The binder covers a patchwork of strands and loops on the cupin fold metalloprotein WbuC from Magnetospirillum gryphiswaldense. It is a 90-residue helical minibinder. Every structure and outcome here is computed, and nothing has been measured.

Target: MVPPMKTVTHATLADLAAEAAAAPRRRKNRNLHEHLDDPIQRLLNALEPGTYIRPHRHPDGVWELFTLLSGACSILVFDAQGVVTQRVDLAQDGTLAAEIPAGAWHGVVARRPGTVVIEVKPGPYVPGSFAAWAPEEGSDGAATCLDWLQRAQVGESFGHD

Starting binder: MSAEELKAQLAAVRAQAEAAGSSSPQLERARESMLELAESILRHAGGNERYRRRVEQIQQAIQGMTDDQLIAYEDNLLEYLEQIVERLEQ

Predicted structure:
């Protein structure tokens, strides 16, 4: 018997966004794939502007395609020293999707409440490496870094602007 | 352990993990509870090879993560376990 198609509706987005808004970390993911070792990983990520995703990179050929489903978010790419080399703003009336190249140091921030993206990336699941210049999630410096990520432009680095 | 008891355990572990923040002792307690939940799932699955392998991979990931990684990825790990529990109800 063929399993039913997995669907993402406007209600899916609203429910997940509400979960993110209620969560202490102010974000919530929802996997569409089933296994850690699925060769293609697909997930929804609901992000509130208050969530701090520590800048990081994935090893060994892991690109990440981000597609905006609701709200607005920004993707930043950094060099090894933490200088912003690219910034792409995703918006419903602008750029809809961006792919983070494999090996890139990157950050993601939500610019509006109710932001939900769908992410596609190769598997298997491997935790990322965090940028040494970026504060730990939950630390005293995290809020300051999040504020900086919201506004950082190409050529800037954390603590030098 | 019944499916209802697994669901209750999962909800309690999720709440504990979410409350831990960056506190190393609280994170360690959350890690232990996640591993206990995984063991409970294995016992409920009764040796089913499909679920055993999946749960063991998740256990290995939880055990190998640093505190920073656990903070960042615990929601994903718990979601994998939740999906298995939902399947075991069927």
């Amino acid at each position: 018997m063929v399993p039913p198609m997995k669907t993402v509706t406007h209600a899916t987005l609203a429910d997940l966004a509400a979960e993110a808004a209620a969560a202490p970390r102010r974000r919530k993911n929802r996997n569409l794939h089933e296994h850690l070792d699925d060769p293609i990983q697909r997930l929804l990520n609901a992000l509130e502007p208050g969530t701090y995703i520590r800048p990081h990179r994935h090893p060994d050929g892991v690109w990440e395609l981000f597609t905006l489903l609701s709200g607005a978010c920004s993707i930043l790419v950094f060099d090894a020293q933490g200088v912003v080399t690219q910034r792409v703003d995703l918006a419903q009336d602008g750029t809809l999707a961006a792919e983070i190249p494999a090996g890139a140091w990157h950050g993601v921030v939500a610019r509006r409440p109710g932001t939900v993206v769908i992410e596609v990336k190769p598997g298997p699941y491997v935790p990322g490496s965090f940028a040494a210049w970026a504060p730990e999630e939950g630390s005293d410096g995290a809020a300051t870094c999040l504020d900086w990520l919201q506004r950082a432009q190409v050529g800037e680095s954390f603590g030098h602007d | 352990m019944s499916a209802e008891e697994l669901k209750a355990q999962l909800a309690a572990v999720r709440a504990q993990a979410e409350a831990a923040g960056s506190s190393s002792p609280q994170l360690e307690r959350a890690r232990e509870s996640m591993l206990e939940l995984a063991e409970s799932i294995l016992r409920h699955a009764g040796g089913n090879e499909r679920y055993r392998r999946r749960v063991e991979q998740i256990q290995q990931a939880i055990q190998g993560m640093t505190d920073d990684q656990l903070i960042a990825y615990e929601d994903n790990l718990l979601e994998y376990l939740e999906q298995i529990v939902e399947r075991l109800e069927q």

Edits always refer to the binder, and each variant is compared with the baseline, the best design so far.

Problem: I71, in helix 4, touches target E137 and hydrogen-bonds through its backbone to target R25. Is the binder predicted to be worse after I71V?

Solution: No, it binds about the same. Valine keeps both contacts, so isoleucine's extra carbon seems dispensable. The baseline stands.

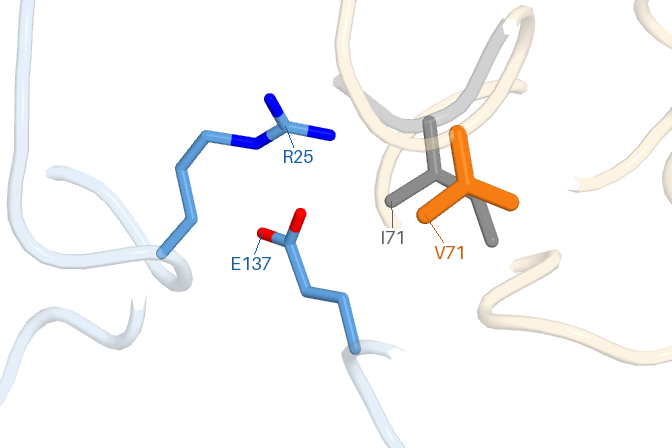
I71V beside target R25 and E137, with the old side chain gray, the new one orange and target residues blue. Only one of the repeated predictions is pictured each time, with dashes for its possible hydrogen bonds; the text counts only contacts that most of the models share.

Problem: R14, in helix 1, sits near the like-charged target K28, and loop residue S22 grazes target E137 and G138. Is the target expected to be bound less tightly after R14K/S22R?

Solution: No, about equally tightly. Lysine preserves the charge, and arginine finds no steady partner. The binder's salt bridges to target R25 and K28 disappear without evident cost. Neither edit is kept.

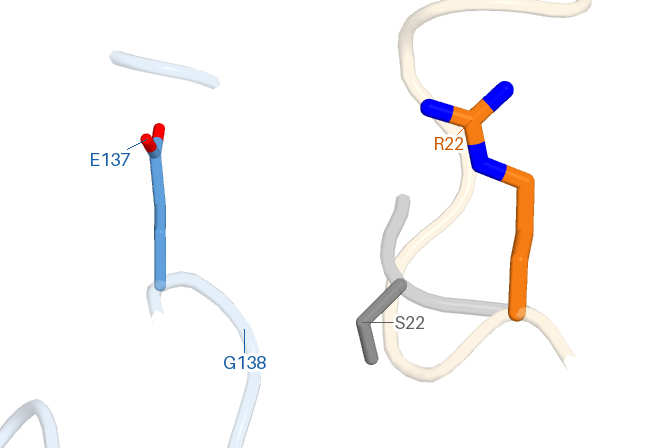
S22R with target E137 and G138.

Problem: R14 lies near target K28, while A72, in helix 4, rests on target F130 and bonds through its backbone to target R25. Is R14Q/A72I worth pursuing for predicted binding?

Solution: No, it binds far worse, with no reliable placement on the target. Branched isoleucine may not fit where alanine does, though either edit could be responsible. Both are dropped.

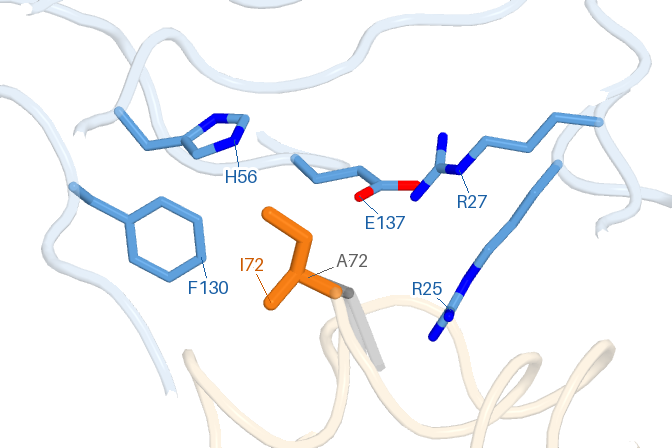
A72I amid target R25, R27, H56, F130 and E137.

Problem: E79, in helix 4, lies along a target strand, touching R30 and hydrogen-bonding to N29 and N31. Does E79K improve predicted recognition?

Solution: No, recognition worsens. Lysine loses those contacts and brings positive charge near target K28. This basic stretch probably repels it, and glutamate stays.

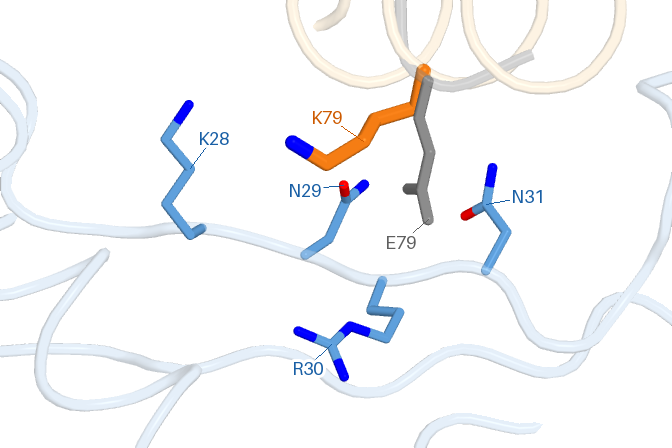
E79K with target K28, N29, R30 and N31.

Problem: R50, in helix 3, only brushes target E34. Is predicted binding gained or reduced with R50K?

Solution: Neither; it is essentially unchanged. Lysine makes no lasting contact, and arginine apparently has little to lose in this baseline, which stands.

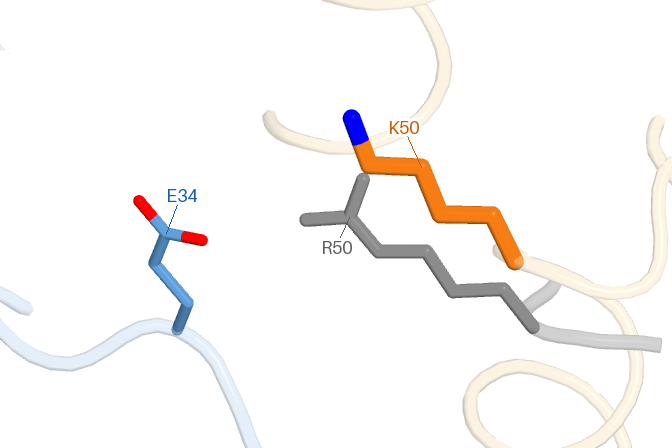
R50K near target E34.

Problem: E79 reaches target N29, R30 and N31. Does E79D make a worse binder in the model?

Solution: No, it binds about the same and is not kept. The shorter aspartate hardly reaches the strand. Set beside lysine, this suggests that charge matters more here than the hydrogen bonds do.

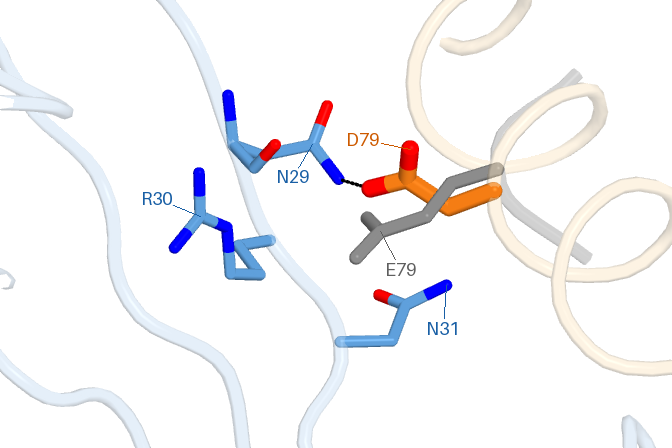
E79D with target N29, R30 and N31.

Problem: In helix 3, R50 skims target E34 and Q57 hydrogen-bonds to target D37. Is the target predicted to be held less tightly after R50Q/Q57N?

Solution: No, about as tightly. Glutamine has no regular partner, and asparagine only grazes target L36 and D37. The lost bond seems to be worth little, and the baseline is unchanged.

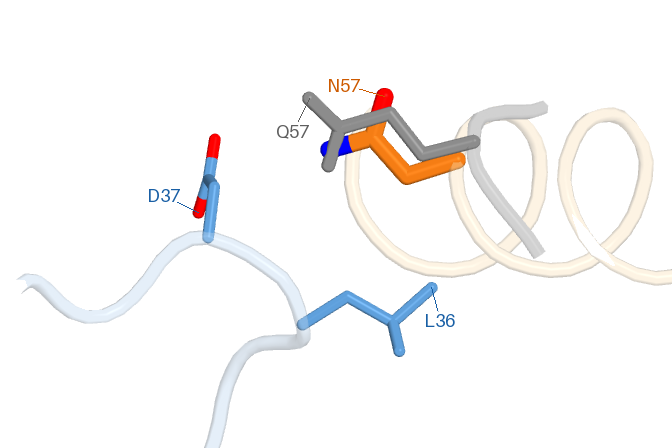
Q57N with target L36 and D37.

Problem: S22 makes glancing contact with the target loop at E137 and G138. Do the predictions make S22N worth pursuing?

Solution: Yes, it binds better and becomes the baseline. Asparagine settles against target G138 and hydrogen-bonds to its backbone. Glycine leaves the backbone accessible, and the amide plausibly has just the reach needed.

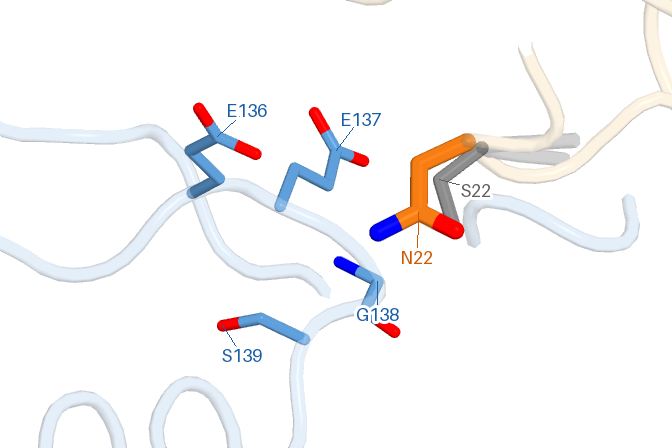
S22N beside target E136, E137, G138 and S139.

Problem: In helix 4, Q69 touches target P127 and bonds to the backbone of target G128, while E74 forms a salt bridge with target R25. Does Q69D/E74R improve computed recognition?

Solution: No, recognition worsens greatly, and no dependable complex emerges. Aspartate may be too short, and arginine may repel target R25. The effects cannot be separated, and both edits are discarded.

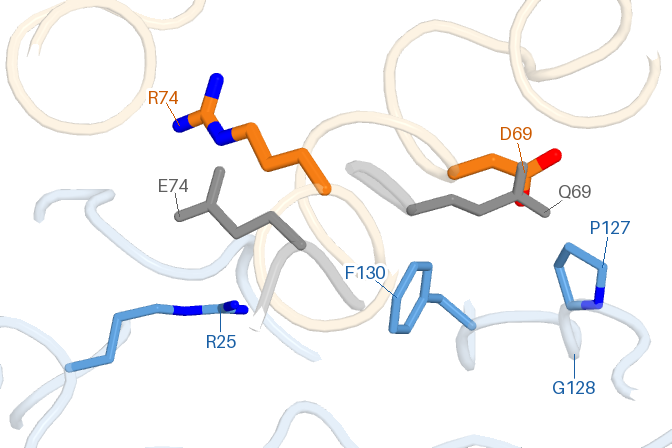
Q69D/E74R with target R25, P127, G128 and F130.

Problem: R53, in helix 3, has no consistent contact with the target. Is binding expected to be gained or reduced with R53Y?

Solution: Neither; it stays about level. Tyrosine adds a hydrogen bond to target D37, but at the rim of the interface water may serve equally well. The edit is left behind.

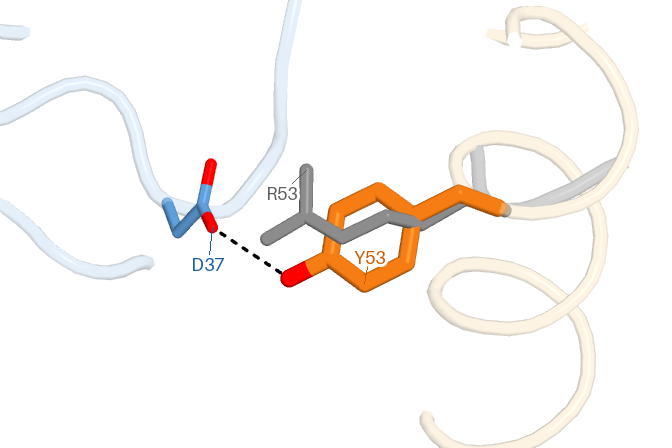
R53Y with target D37.

Problem: R53 has no steady partner, and A61, also in helix 3, scarcely reaches target L36. Is the binder modelled as worse after R53S/A61V?

Solution: No, it binds better, and both edits join the baseline. Serine stays clear of the target, while valine nestles against target Y125 and P127. Covering those rings is a plausible source of the gain, although neither edit is tested alone.

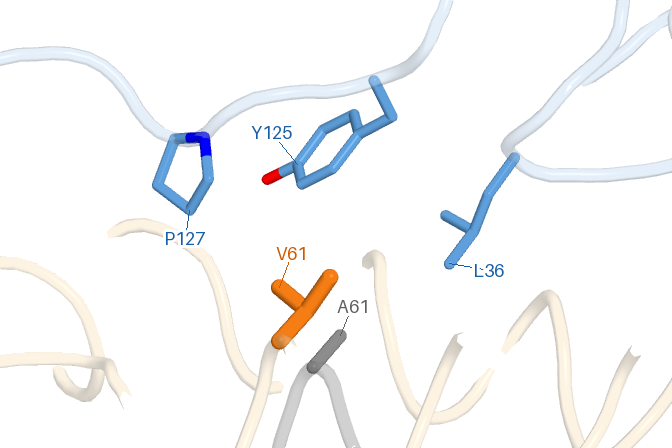
A61V with target L36, Y125 and P127.

Problem: E18, in helix 1, leans on target P24. Will the target be bound less tightly after E18M, according to the model?

Solution: No, about equally tightly. Methionine touches target R25 as well as P24, but the contacts do not explain why this brings no benefit. Glutamate remains.

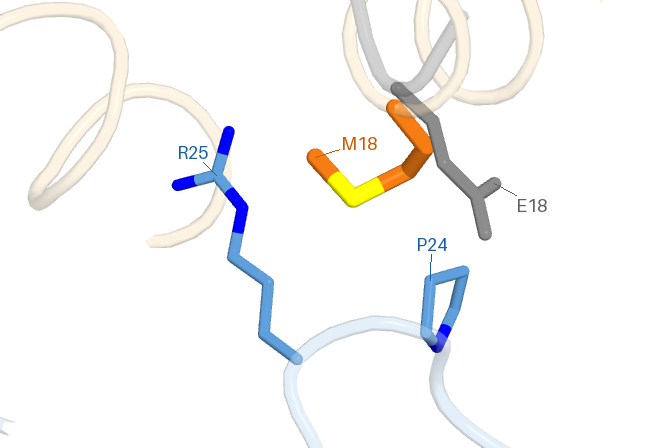
E18M with target P24 and R25.

Problem: I58, in helix 3, lies against target H35 and L36. Is I58W worth pursuing for predicted binding?

Solution: Not for binding; it is about unchanged, so isoleucine stays. Tryptophan retains target L36 but not H35, and binder V61 leaves target P127. The bulk seems to rearrange the packing without improving it.

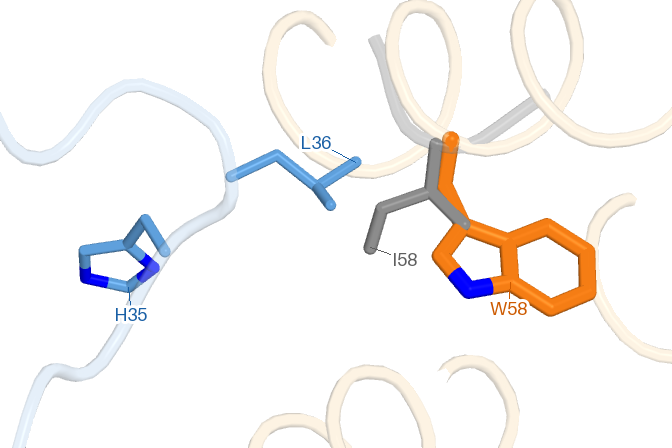
I58W with target H35 and L36.

Problem: D68, in helix 4, forms a salt bridge with target R54 and touches target F130 and the like-charged E136. Does D68I confer better predicted recognition?

Solution: No, recognition is far worse, with no trustworthy binding mode. Isoleucine cannot pair with the target's arginine, a loss that probably outweighs any relief from repulsion. Aspartate is retained.

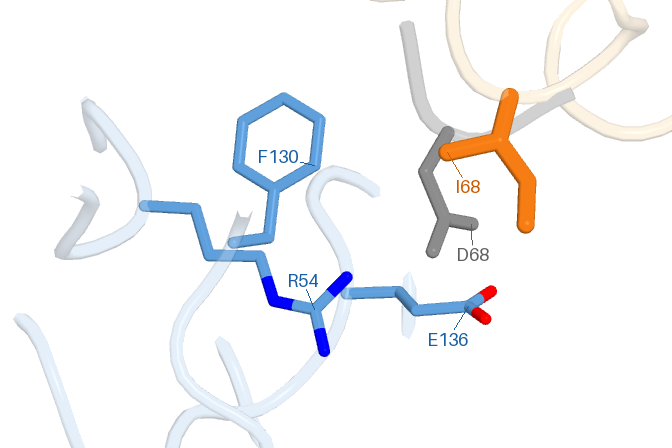
D68I with target R54, F130 and E136.

Problem: V61 contacts target Y125 and P127, and L77, in helix 4, also meets target Y125. Is computed binding gained or reduced with V61W/L77T?

Solution: Greatly reduced, so the baseline stands. Tryptophan spreads across target L36, Y125 and P127, threonine nearly loses target Y125, and binder N22 loses its hold on the target loop. Crowding, lost hydrophobic cover or both could be responsible.

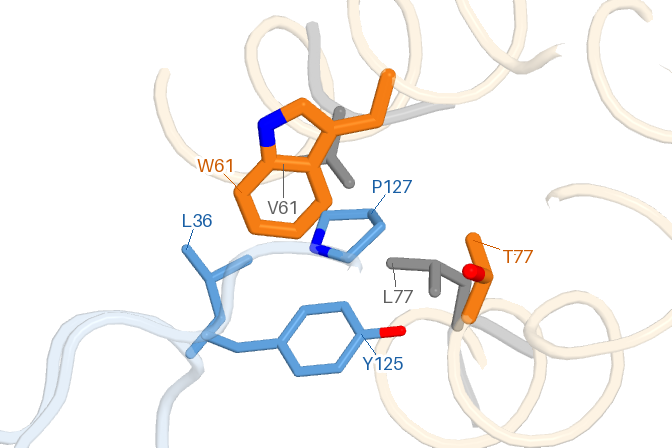
V61W/L77T with target L36, Y125 and P127.

Problem: A72 touches target F130 and bonds to target R25. Y80, also in helix 4, sits among target N31, H33, H35 and L36, hydrogen-bonding to H33. Is the binder predicted to be worse after A72Q/Y80F?

Solution: Yes, it binds far worse, and neither edit is kept. Glutamine preserves alanine's contacts, while phenylalanine loses target H35 and the bond to H33. The missing hydroxyl may matter, but both variants that enlarge A72 fare badly, so crowding is also possible.

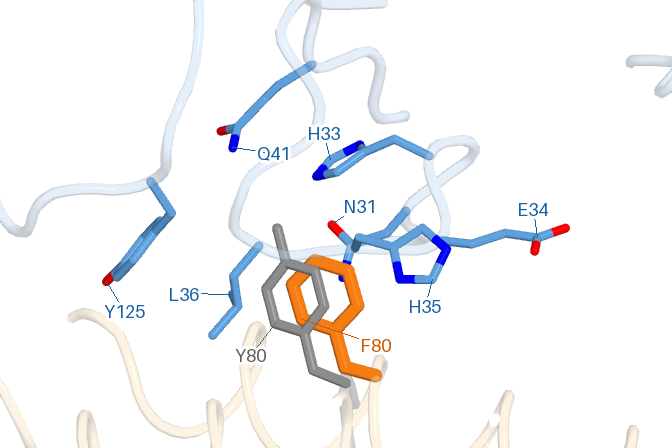
Y80F amid target N31, H33, E34, H35 and L36.

Problem: Y73, in helix 4, lies against target P127, G128 and F130 and hydrogen-bonds to the G128 backbone. Is the target expected to be bound less tightly after Y73F?

Solution: Yes, less tightly. Phenylalanine keeps the packing but cannot make the hydrogen bond, which points to the hydroxyl as useful. Tyrosine stays.

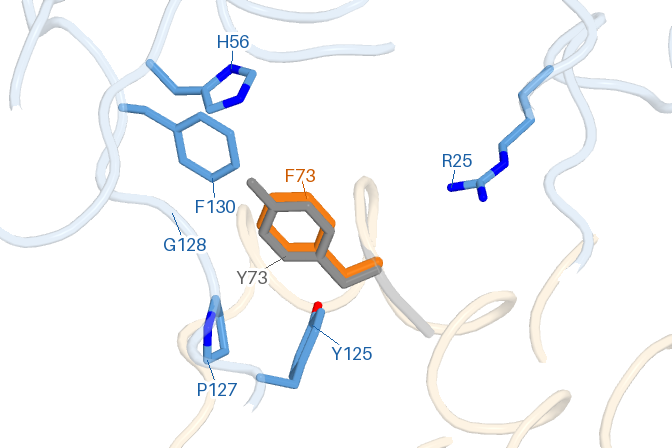
Y73F with target Y125, P127, G128 and F130.

Problem: Binder R54, in helix 3, rests on target H35 and bonds to it through its own backbone. Is R54T worth pursuing for modelled binding?

Solution: Yes, it binds better and becomes the baseline. Threonine touches and hydrogen-bonds to target H35. Binder R50 now meets H35 and forms a salt bridge with target D37, and binder Y51 bonds to target E34, though binder E79 loses its bonds to the strand. The smaller residue may let its neighbours approach this loop.

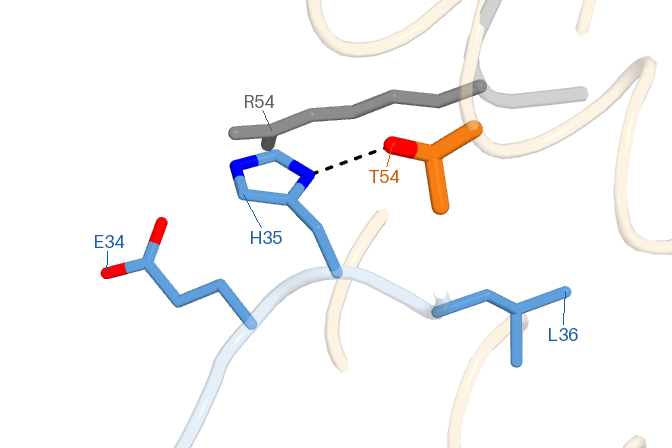
R54T with target E34, H35 and L36.

The best design carries S22N/R53S/R54T/A61V and is predicted to bind far better than the start, with a confidently modelled interface.

Final binder: MSAEELKAQLAAVRAQAEAAGNSSPQLERARESMLELAESILRHAGGNERYRSTVEQIQQVIQGMTDDQLIAYEDNLLEYLEQIVERLEQ

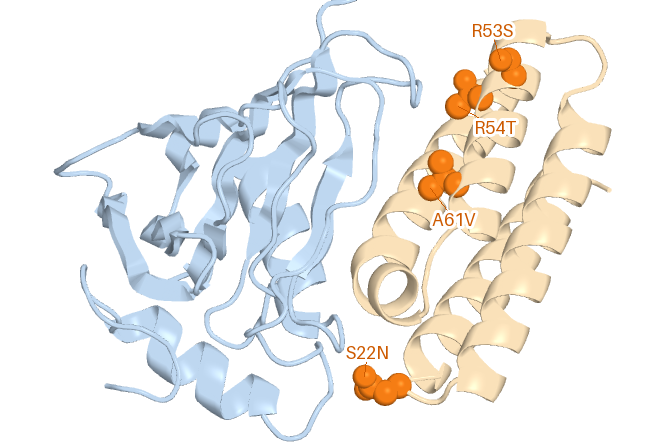
The final complex, with the target pale blue, the binder pale orange and side chains that differ from the start as orange spheres.

The predictions favor a binder anchored by helix 4. Its clearest needs are aspartate at 68 facing target R54, tyrosine at 73 bonding to the target G128 backbone, and an acid at 79 beside target K28 and R30. Around that helix, they favor asparagine at 22 against the target's E137 and G138 loop, and compact threonine at 54 against target H35. Valine at 61 suits the hydrophobic rings of target Y125 and P127, though its gain comes together with R53S. Binder positions 18, 58 and 71 tolerate the hydrophobic replacements tried, without benefit.

The predictions argue against a hydrophobic residue at binder position 68, a positive charge at 79 and removing the hydroxyl at 73. On the weaker evidence of paired edits, they also favor keeping binder Q69, E74, L77 and Y80, keeping position 72 small, and avoiding a bulky ring at 61.